Student: The target is a bacterial DsrE family protein, with this sequence: MKLGIIIYSDDPETVWNTFRFALKATEEGELVTVFLTGRGVEADTDVLDTGRFEVNELKRRFLAAGGVLLCCGTCSMTLRGKTPVSASKGGLKDMLDIIRDSDRVLTF

The starting binder is a nanobody: EVQLVESGGGLVQPGRSLTLSCAASGFSFRFTQMGWYRQAPGKQRELVAAIRYDQIKYADSVKGRFTISRDNAKNSIYLQMNSLRPEDTALYYCAADKNKKSFDYWGQGTQVTVSS

This is the structural model for those sequences.
């Protein structure tokens, strides 16, 4: 299955659980693409990695398992002045292409 | 309509290099998983390399010798084959996973023959 996951939330527990699920799906053989947009771009900064919710470690494992991670360049750099750490920079065209290519799309 | 067109096969001596190309059309290329398969006479078709966006996988038998790459502007994937061996002789197929099945579109194949 091709699974698209769009993360709008900057809540650490929500983002942490979403990457736990994304990693599990990838390990089970699903083709998973995650796109960070809006406040969700904070998932690819040090802001959400509070020690209690180890978001950066889950991201690392997700990528190592074959996951694809993009983030909205406008939302991170233009609006927030923050540079993505692990994610490839993307835009609305990439988000639309992810949705068109996926069998299921989930938003958090 | 999905179309996959391979090119670049030929006869080469052991130890030399060859580059295969696959031009794709009829689908959203950037996030679609694509790959190279090969089939030697009397054997089953086997995966050589696969690419999805920036994620790449290789068969163990070709790691370190073959490189898959993608050019999104040309809607093409490539297979750079270095240090070719007689056991690399096969019909090489380009494939795409467009629908919910693993690799459900196939090209016609391009022959690679490695012989003295």
């Amino acid at each position: 299955m091709k699974l698209g996951i769009i993360i709008y939330s900057d809540d650490p527990e929500t983002v942490w659980n979403t990457f736990r699920f994304a990693l599990k799906a990838t390990e089970e053989g699903e083709l998973v693409t995650v796109f960070l947009t809006g406040r969700g771009v904070e998932a690819d900064t040090d802001v959400l990695d509070t020690g209690r919710f180890e978001v950066n470690e889950l991201k690392r494992r997700f990528l190592a398992a074959g996951g694809v991670l993009l983030c909205c360049g406008t939302c991170s750099m233009t609006l927030r002045g923050k540079t993505p750490v692990s994610a490839s920079k993307g835009g609305l065209k990439d988000m639309l292409d992810i949705i068109r290519d996926s069998d299921r799309v989930l938003t958090f | 309509e999905v179309q996959l067109v391979e090119s670049g096969g030929g006869l080469v001596q052991p130890g030399r290099s060859l580059t295969l190309s696959c031009a794709a059309s009829g689908f959203s290329f950037r996030f679609t998983q694509m790959g190279w398969y090969r089939q030697a006479p009397g054997k089953q078709r086997e995966l050589v390399a696969a690419i999805r966006y920036d994620q790449i996988k290789y068969a163990d038998s070709v790691k370190g010798r073959f490189t898959i790459s993608r050019d999104n502007a040309k809607n093409s994937i490539y297979l750079q084959m270095n240090s070719l061996r007689p056991e690399d002789t096969a019909l090489y197929y380009c494939a795409a996973d467009k629908n919910k099945k693993s690799f459900d579109y196939w090209g016609q194949g391009t022959q690679v023959t490695v012989s003295s």

How does it sit on the target?

Tutor: The structures and binding effects here all come from computation rather than measurement. Numbering is sequential along each chain, with no antibody scheme.

In the binder's CDR1 loop, R30 forms a salt bridge with target D94, and F31 rests against target T33, L70, D94, D97, I98 and D101. Binder T32 hydrogen-bonds to target D101, and binder Q33 lies on target L31.

In CDR2, R52 lies across target L31 and V68 and hydrogen-bonds to target T33 and the backbone of V32 and G66. Binder Y53 covers target V68, L70 and S88, while binder Q55 meets target G66 and G67. CDR3 reaches target K2 and D103, with binder K100 near the like-charged target R104. This design is our first template, the best design so far, on which substitutions are made.

Student: What happens in the first trial, K98T+N99G?

Tutor: Binder K98 hydrogen-bonds through its backbone to target K2, which N99 only grazes. The predicted effect is positive, and the variant becomes the template. Both new residues brush target K2, G99 also brushes target D103, and binder F31 stops packing against target D101. Removing a positive charge near K2 may help, as may glycine's flexibility, but neither substitution is tested alone.

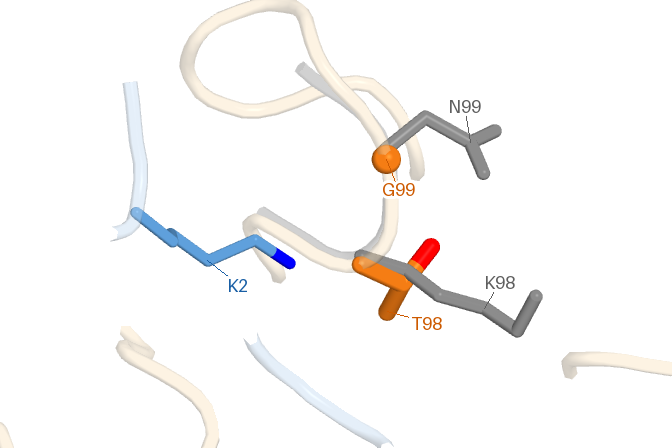
K98T+N99G near target K2, with old side chains in gray, new ones in orange and target residues in blue. Only one of the repeated predictions is pictured each time, with dashes for its possible hydrogen bonds; a bond that most other predictions lack is treated as absent in the text.

Student: What about T32N?

Tutor: In this template, binder T32 only skims target D101. Predicted binding is about the same, so the template stays. N32 hydrogen-bonds to target K2 and binder F31 gains packing, but binder Q33 leaves target L31 and R52 loses its bond to target G66. These gains and losses may cancel.

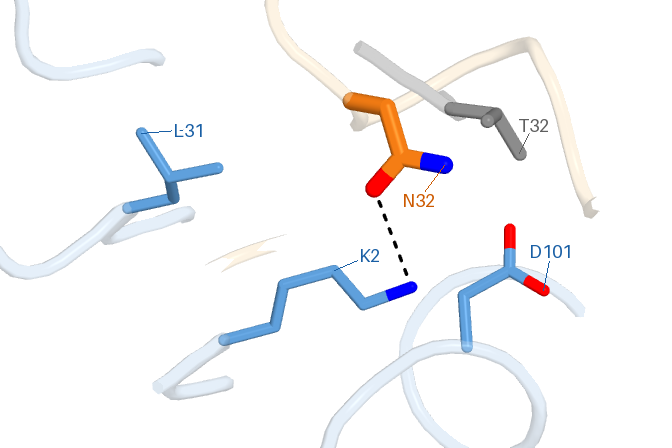
T32N with target K2, L31 and D101.

Student: And Q55S+G99D?

Tutor: Binder Q55 lies against target G66 and G67 and bonds to the backbone of L63 and G67, while binder G99 grazes target K2 and D103. The variant is far less likely to bind, by the model, and has no reliable placement. Serine may be too short to reach that backbone, or aspartate may repel target D103.

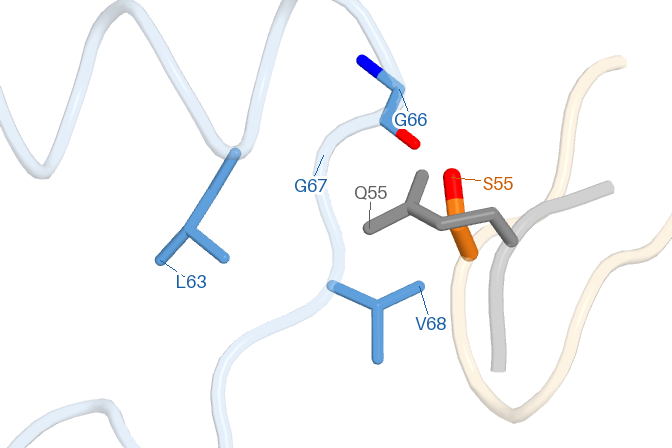
Q55S with target L63, G66, G67 and V68.

Student: How does R30H fare?

Tutor: Binder R30 makes the salt bridge to target D94. The predicted effect is neutral, and arginine stays. H30 hydrogen-bonds to the same aspartate, which suggests that another polar contact can stand in for this bridge.

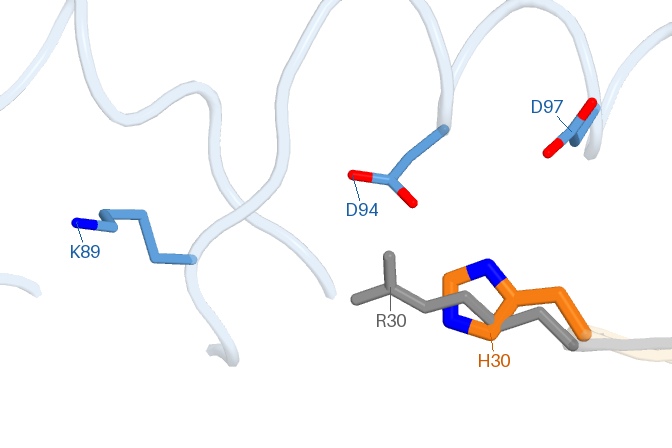
R30H beside target K89, D94 and D97.

Student: What does R30S+Y53N+D97P do?

Tutor: Binder R30 pairs with target D94, Y53 covers target V68, L70 and S88, and the backbone of the binder's own D97 bonds to target K2. This is expected to be a much weaker binder, and its position on the target is uncertain. Losing a charge pair, removing an aromatic ring and constraining CDR3 with proline could each contribute.

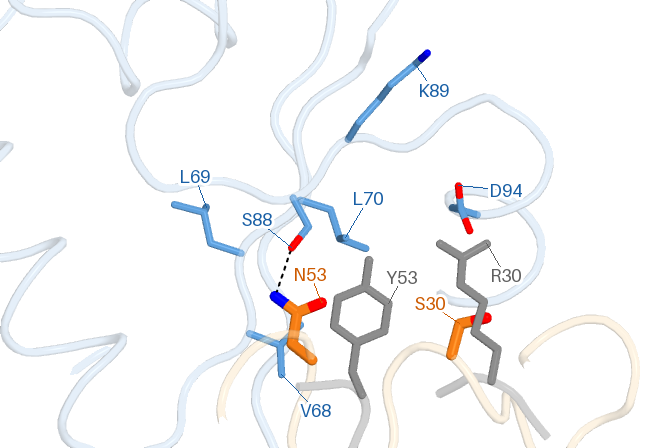
R30S and Y53N with target V68, L70, S88 and D94.

Student: And R30K at that same CDR1 position?

Tutor: Again the starting contact is arginine's bridge to target D94. The variant is expected to be a stronger binder and becomes the template. K30 bridges both target D94 and D97, binder F31 gains packing on target T33, and binder T32 bonds to target K2. Lysine's compact charged tip plausibly fits this acidic stretch of helix well.

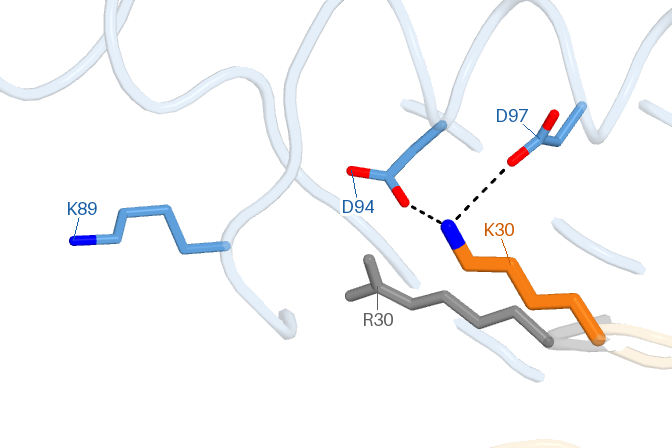
R30K beside target K89, D94 and D97.

Student: What comes of Q33L?

Tutor: Binder Q33 rests on target L31. By the model, the variant is more likely to bind, so L33 is carried forward. It rests on the same leucine, and a nonpolar side chain probably suits that partner better than an amide does. Elsewhere, binder K100 gains a salt bridge to target D103, while Q55 loses its bond to target G67.

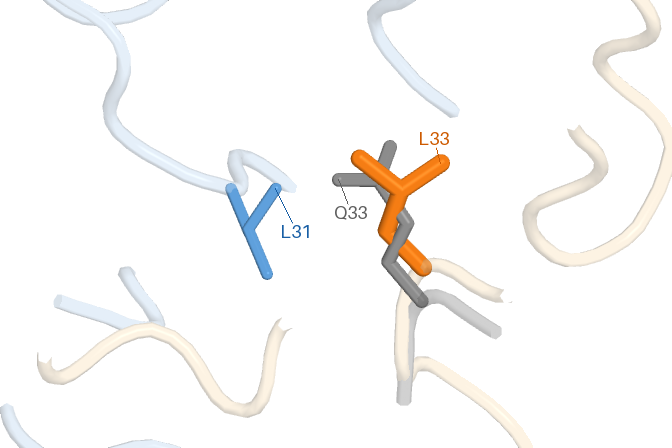
Q33L next to target L31.

Student: How about S28H+R52S?

Tutor: Binder S28 hydrogen-bonds to target D101. Binder R52 lies over target L31 and V68 and bonds to target T33 and the V32 backbone. The predicted effect is strongly negative, with no dependable pose. Serine cannot match arginine's reach, which is a likely cause, though histidine at 28 may share the blame.

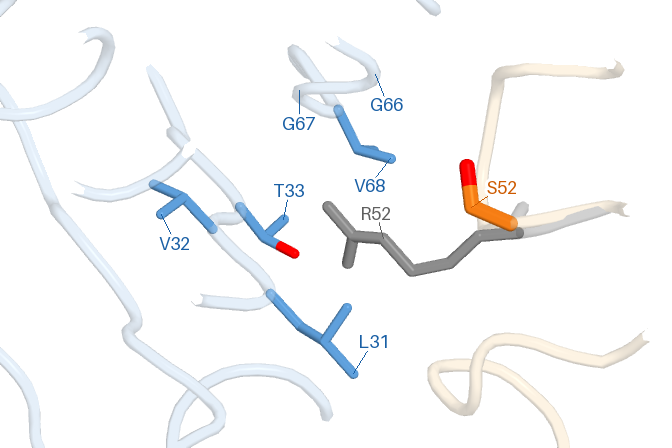
R52S, with the variant laid onto the earlier design's pose, near target L31, V32, T33 and V68.

Student: What happens with D54L?

Tutor: Binder D54 hydrogen-bonds to target S88. This substitution alone makes the design far less likely to bind, by the model, and no convincing complex emerges. Leucine cannot make that bond, and the aspartate may also help shape the CDR2 turn.

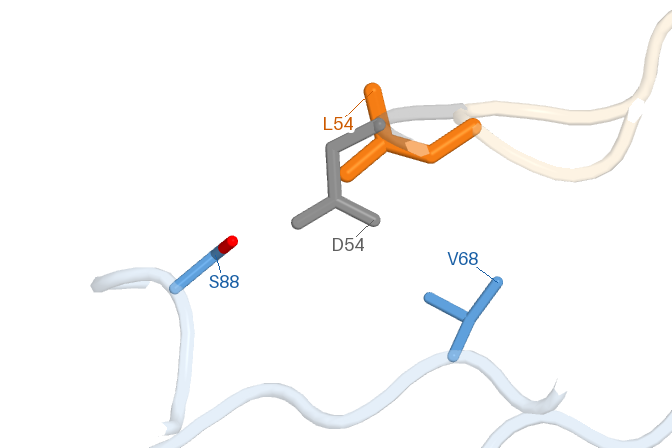
D54L near target V68 and S88.

Student: And next door, Q55N?

Tutor: Binder Q55 now lies against target G66 and G67. Predicted binding is essentially unchanged, so the template keeps glutamine. N55 still touches target G66 and bonds to the backbone of L63 and G67, while binder K100 loses its bridge to target D103. Either amide seems able to serve this loop.

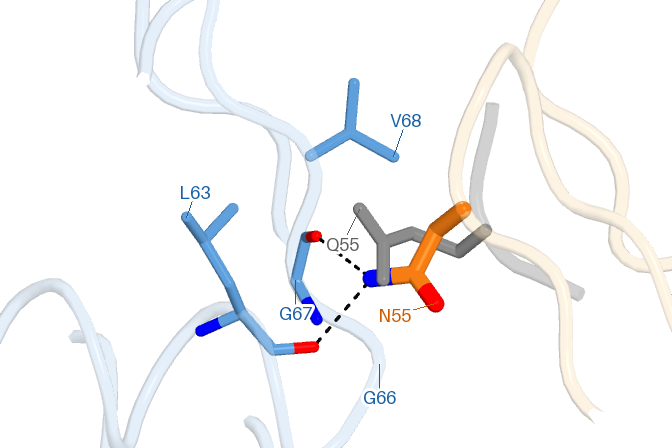
Q55N with target L63, G66, G67 and V68.

Student: What does F31G do?

Tutor: Binder F31 sits against target T33, D97 and I98. The variant is expected to be a far weaker binder and cannot be placed reliably. Glycine removes the whole ring, probably leaving a gap between the target's strand and helix, and it may also loosen CDR1.

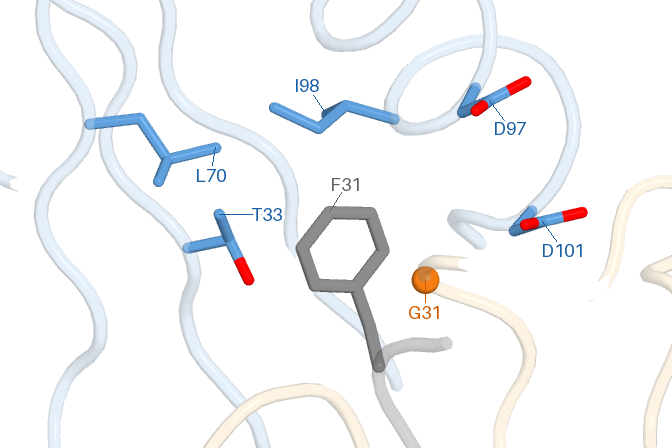
F31G among target T33, L70, D97, I98 and D101.

Student: What about S102K?

Tutor: Binder S102, in CDR3, has no consistent contact with the target. The predicted effect is neutral, and the template is unchanged. K102 finds no lasting partner either, which may be why the added charge matters little.

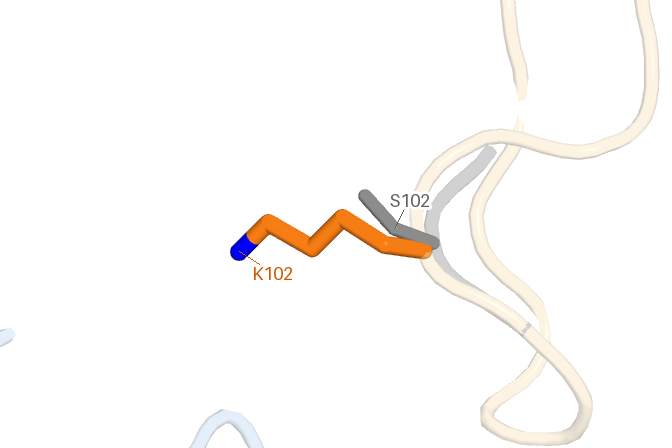
S102K, with no target residue close enough to be drawn.

Student: How does K30R+Q55N turn out?

Tutor: Binder K30 bridges target D94 and D97 and also packs against the latter, while Q55 lies on target G66 and G67. The predicted effect is negative. R30 keeps both bridges without that packing, and N55 bonds to the backbone of both glycines. Binder Y53 gains contact with target S88, and K100 loses its bridge to target D103. Since Q55N alone is neutral, suspicion falls on arginine, suggesting that lysine's fit matters beyond its charge.

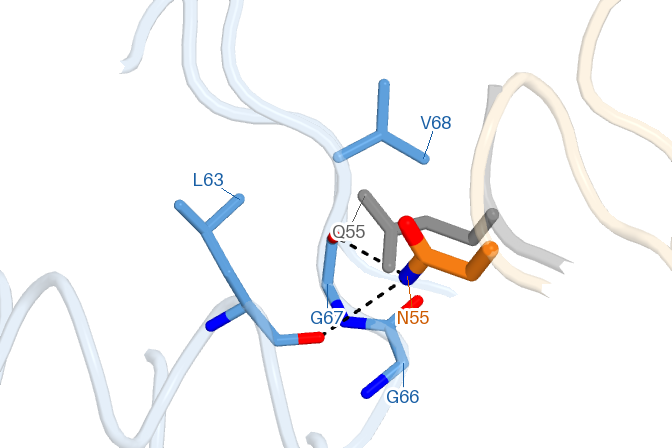
Q55N beside target L63, G66, G67 and V68.

Student: And F29I+S102K+F103W?

Tutor: None of these binder residues touches the target consistently. The variant is expected to be a stronger binder, and all three substitutions enter the template. The new residues make no steady contact either. Binder Q55 regains its bond to target G67, and S28 loses its bond to target D101, but the contacts do not explain the gain. S102K alone is neutral, so the other two, or the combination, may alter how the loops sit.

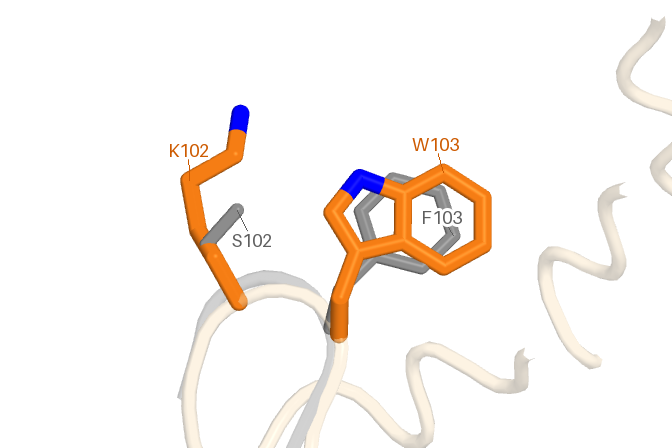
S102K and F103W, with no target residue near enough to be drawn.

Student: What comes of T32W+R52W+T98Y?

Tutor: Binder T32 bonds to target K2, and T98 grazes target K2 and L31. Binder R52 spans target L31 and V68, bonding to target V32, T33 and G66. By the model, the variant is much less likely to bind, and it has no trustworthy pose. The large rings may crowd the interface while removing arginine's hydrogen bonds, but their effects cannot be separated.

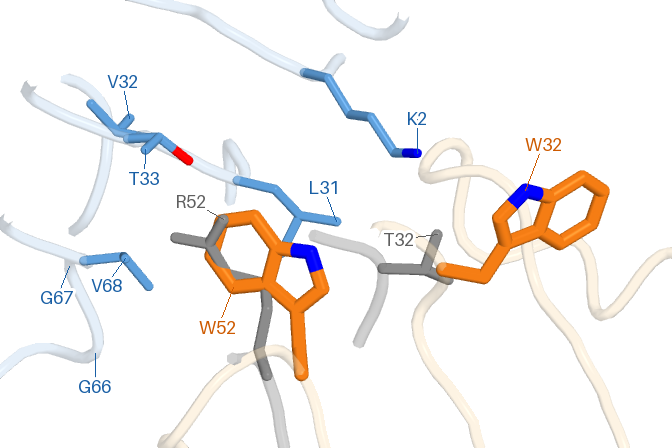
T32W and R52W with target K2, L31, V32, T33 and V68.

Student: How about R52F+Q55N+D97A?

Tutor: Binder R52 has those same contacts, Q55 lies on target G66 and G67 and bonds to the latter, and binder D97 skims target L31. The predicted effect is large and negative. F52 still covers target L31 and V68 but makes none of arginine's hydrogen bonds. N55 bonds to both glycines, and A97 still skims target L31. Packing alone therefore seems insufficient at 52, although the other substitutions may contribute.

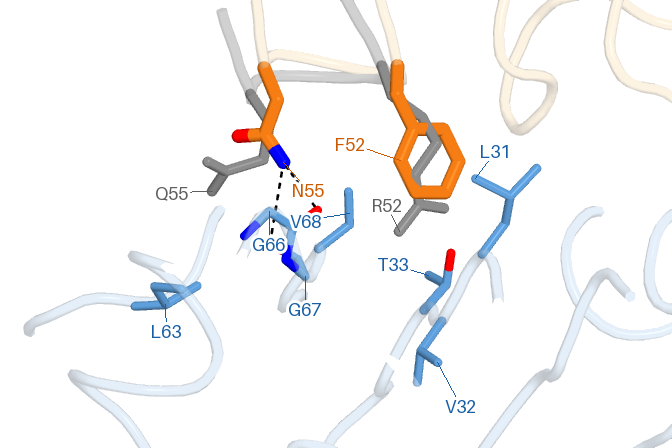
R52F and Q55N with target L31, T33, G66, G67 and V68.

Student: What happens with F31V+L33F?

Tutor: Binder F31 sits against target T33, D97 and I98, and binder L33 against target L31. A much weaker binder is expected, with no settled position on the target. Valine may underfill the ring's space, while phenylalanine may be too bulky at 33.

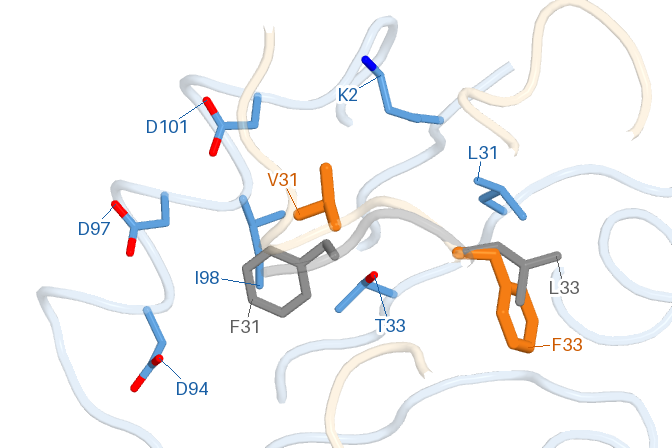
F31V+L33F with target L31, T33, D97 and I98.

Student: And Y53N by itself?

Tutor: Binder Y53 covers target V68 and L70. The variant is less likely to bind, by the model, so tyrosine stays. N53 reaches V68 but no longer L70, and binder Q55 loses its packing against target G67. A small polar side chain probably covers this nonpolar patch poorly.

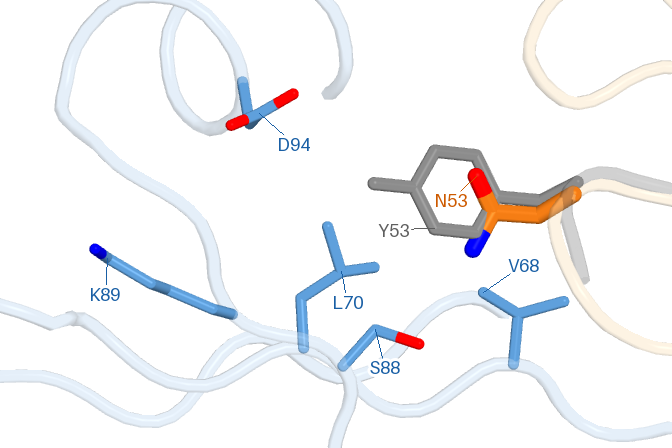
Y53N near target V68, L70 and S88.

Student: Which design comes out best overall?

Tutor: The one carrying F29I+R30K+Q33L+K98T+N99G+S102K+F103W. It is expected to be a far stronger binder than the start. Its interface is confidently predicted and includes a backbone-to-backbone hydrogen bond between binder G99 and target M1.

Its sequence is: EVQLVESGGGLVQPGRSLTLSCAASGFSIKFTLMGWYRQAPGKQRELVAAIRYDQIKYADSVKGRFTISRDNAKNSIYLQMNSLRPEDTALYYCAADTGKKKWDYWGQGTQVTVSS

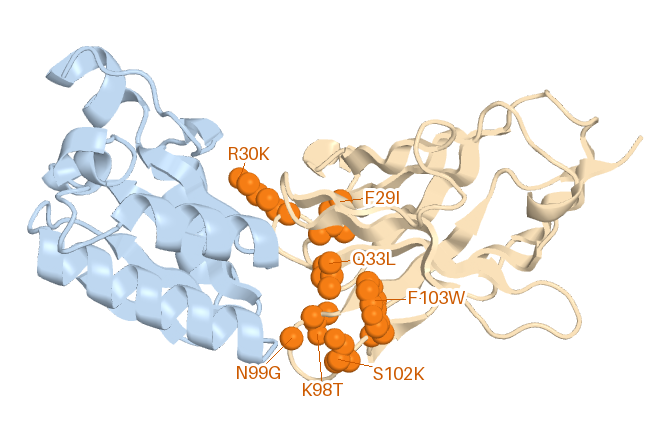
The whole final complex, with the target in pale blue, the binder in pale orange and side chains that differ from the start as orange spheres.

Student: So what does this target want from a binder?

Tutor: The predictions favor an interface carried by CDR1 and CDR2. In CDR1, they favor lysine at 30 for target D94 and D97, phenylalanine at 31 against target T33, D97 and I98, and leucine at 33 on target L31. A small polar residue at binder 32 can bond to target K2.

In CDR2, they favor arginine at 52, which both packs and hydrogen-bonds, tyrosine at 53 over target V68 and L70, aspartate at 54 for target S88, and an amide at 55 beside the target's glycine loop. CDR3 touches lightly, and its favorable substitutions come only in groups.

The predictions argue against shrinking binder F31 or Y53, or putting leucine at 54. Replacing R52 also looks risky: every variant without it is predicted to bind far more weakly, though each carries other substitutions too.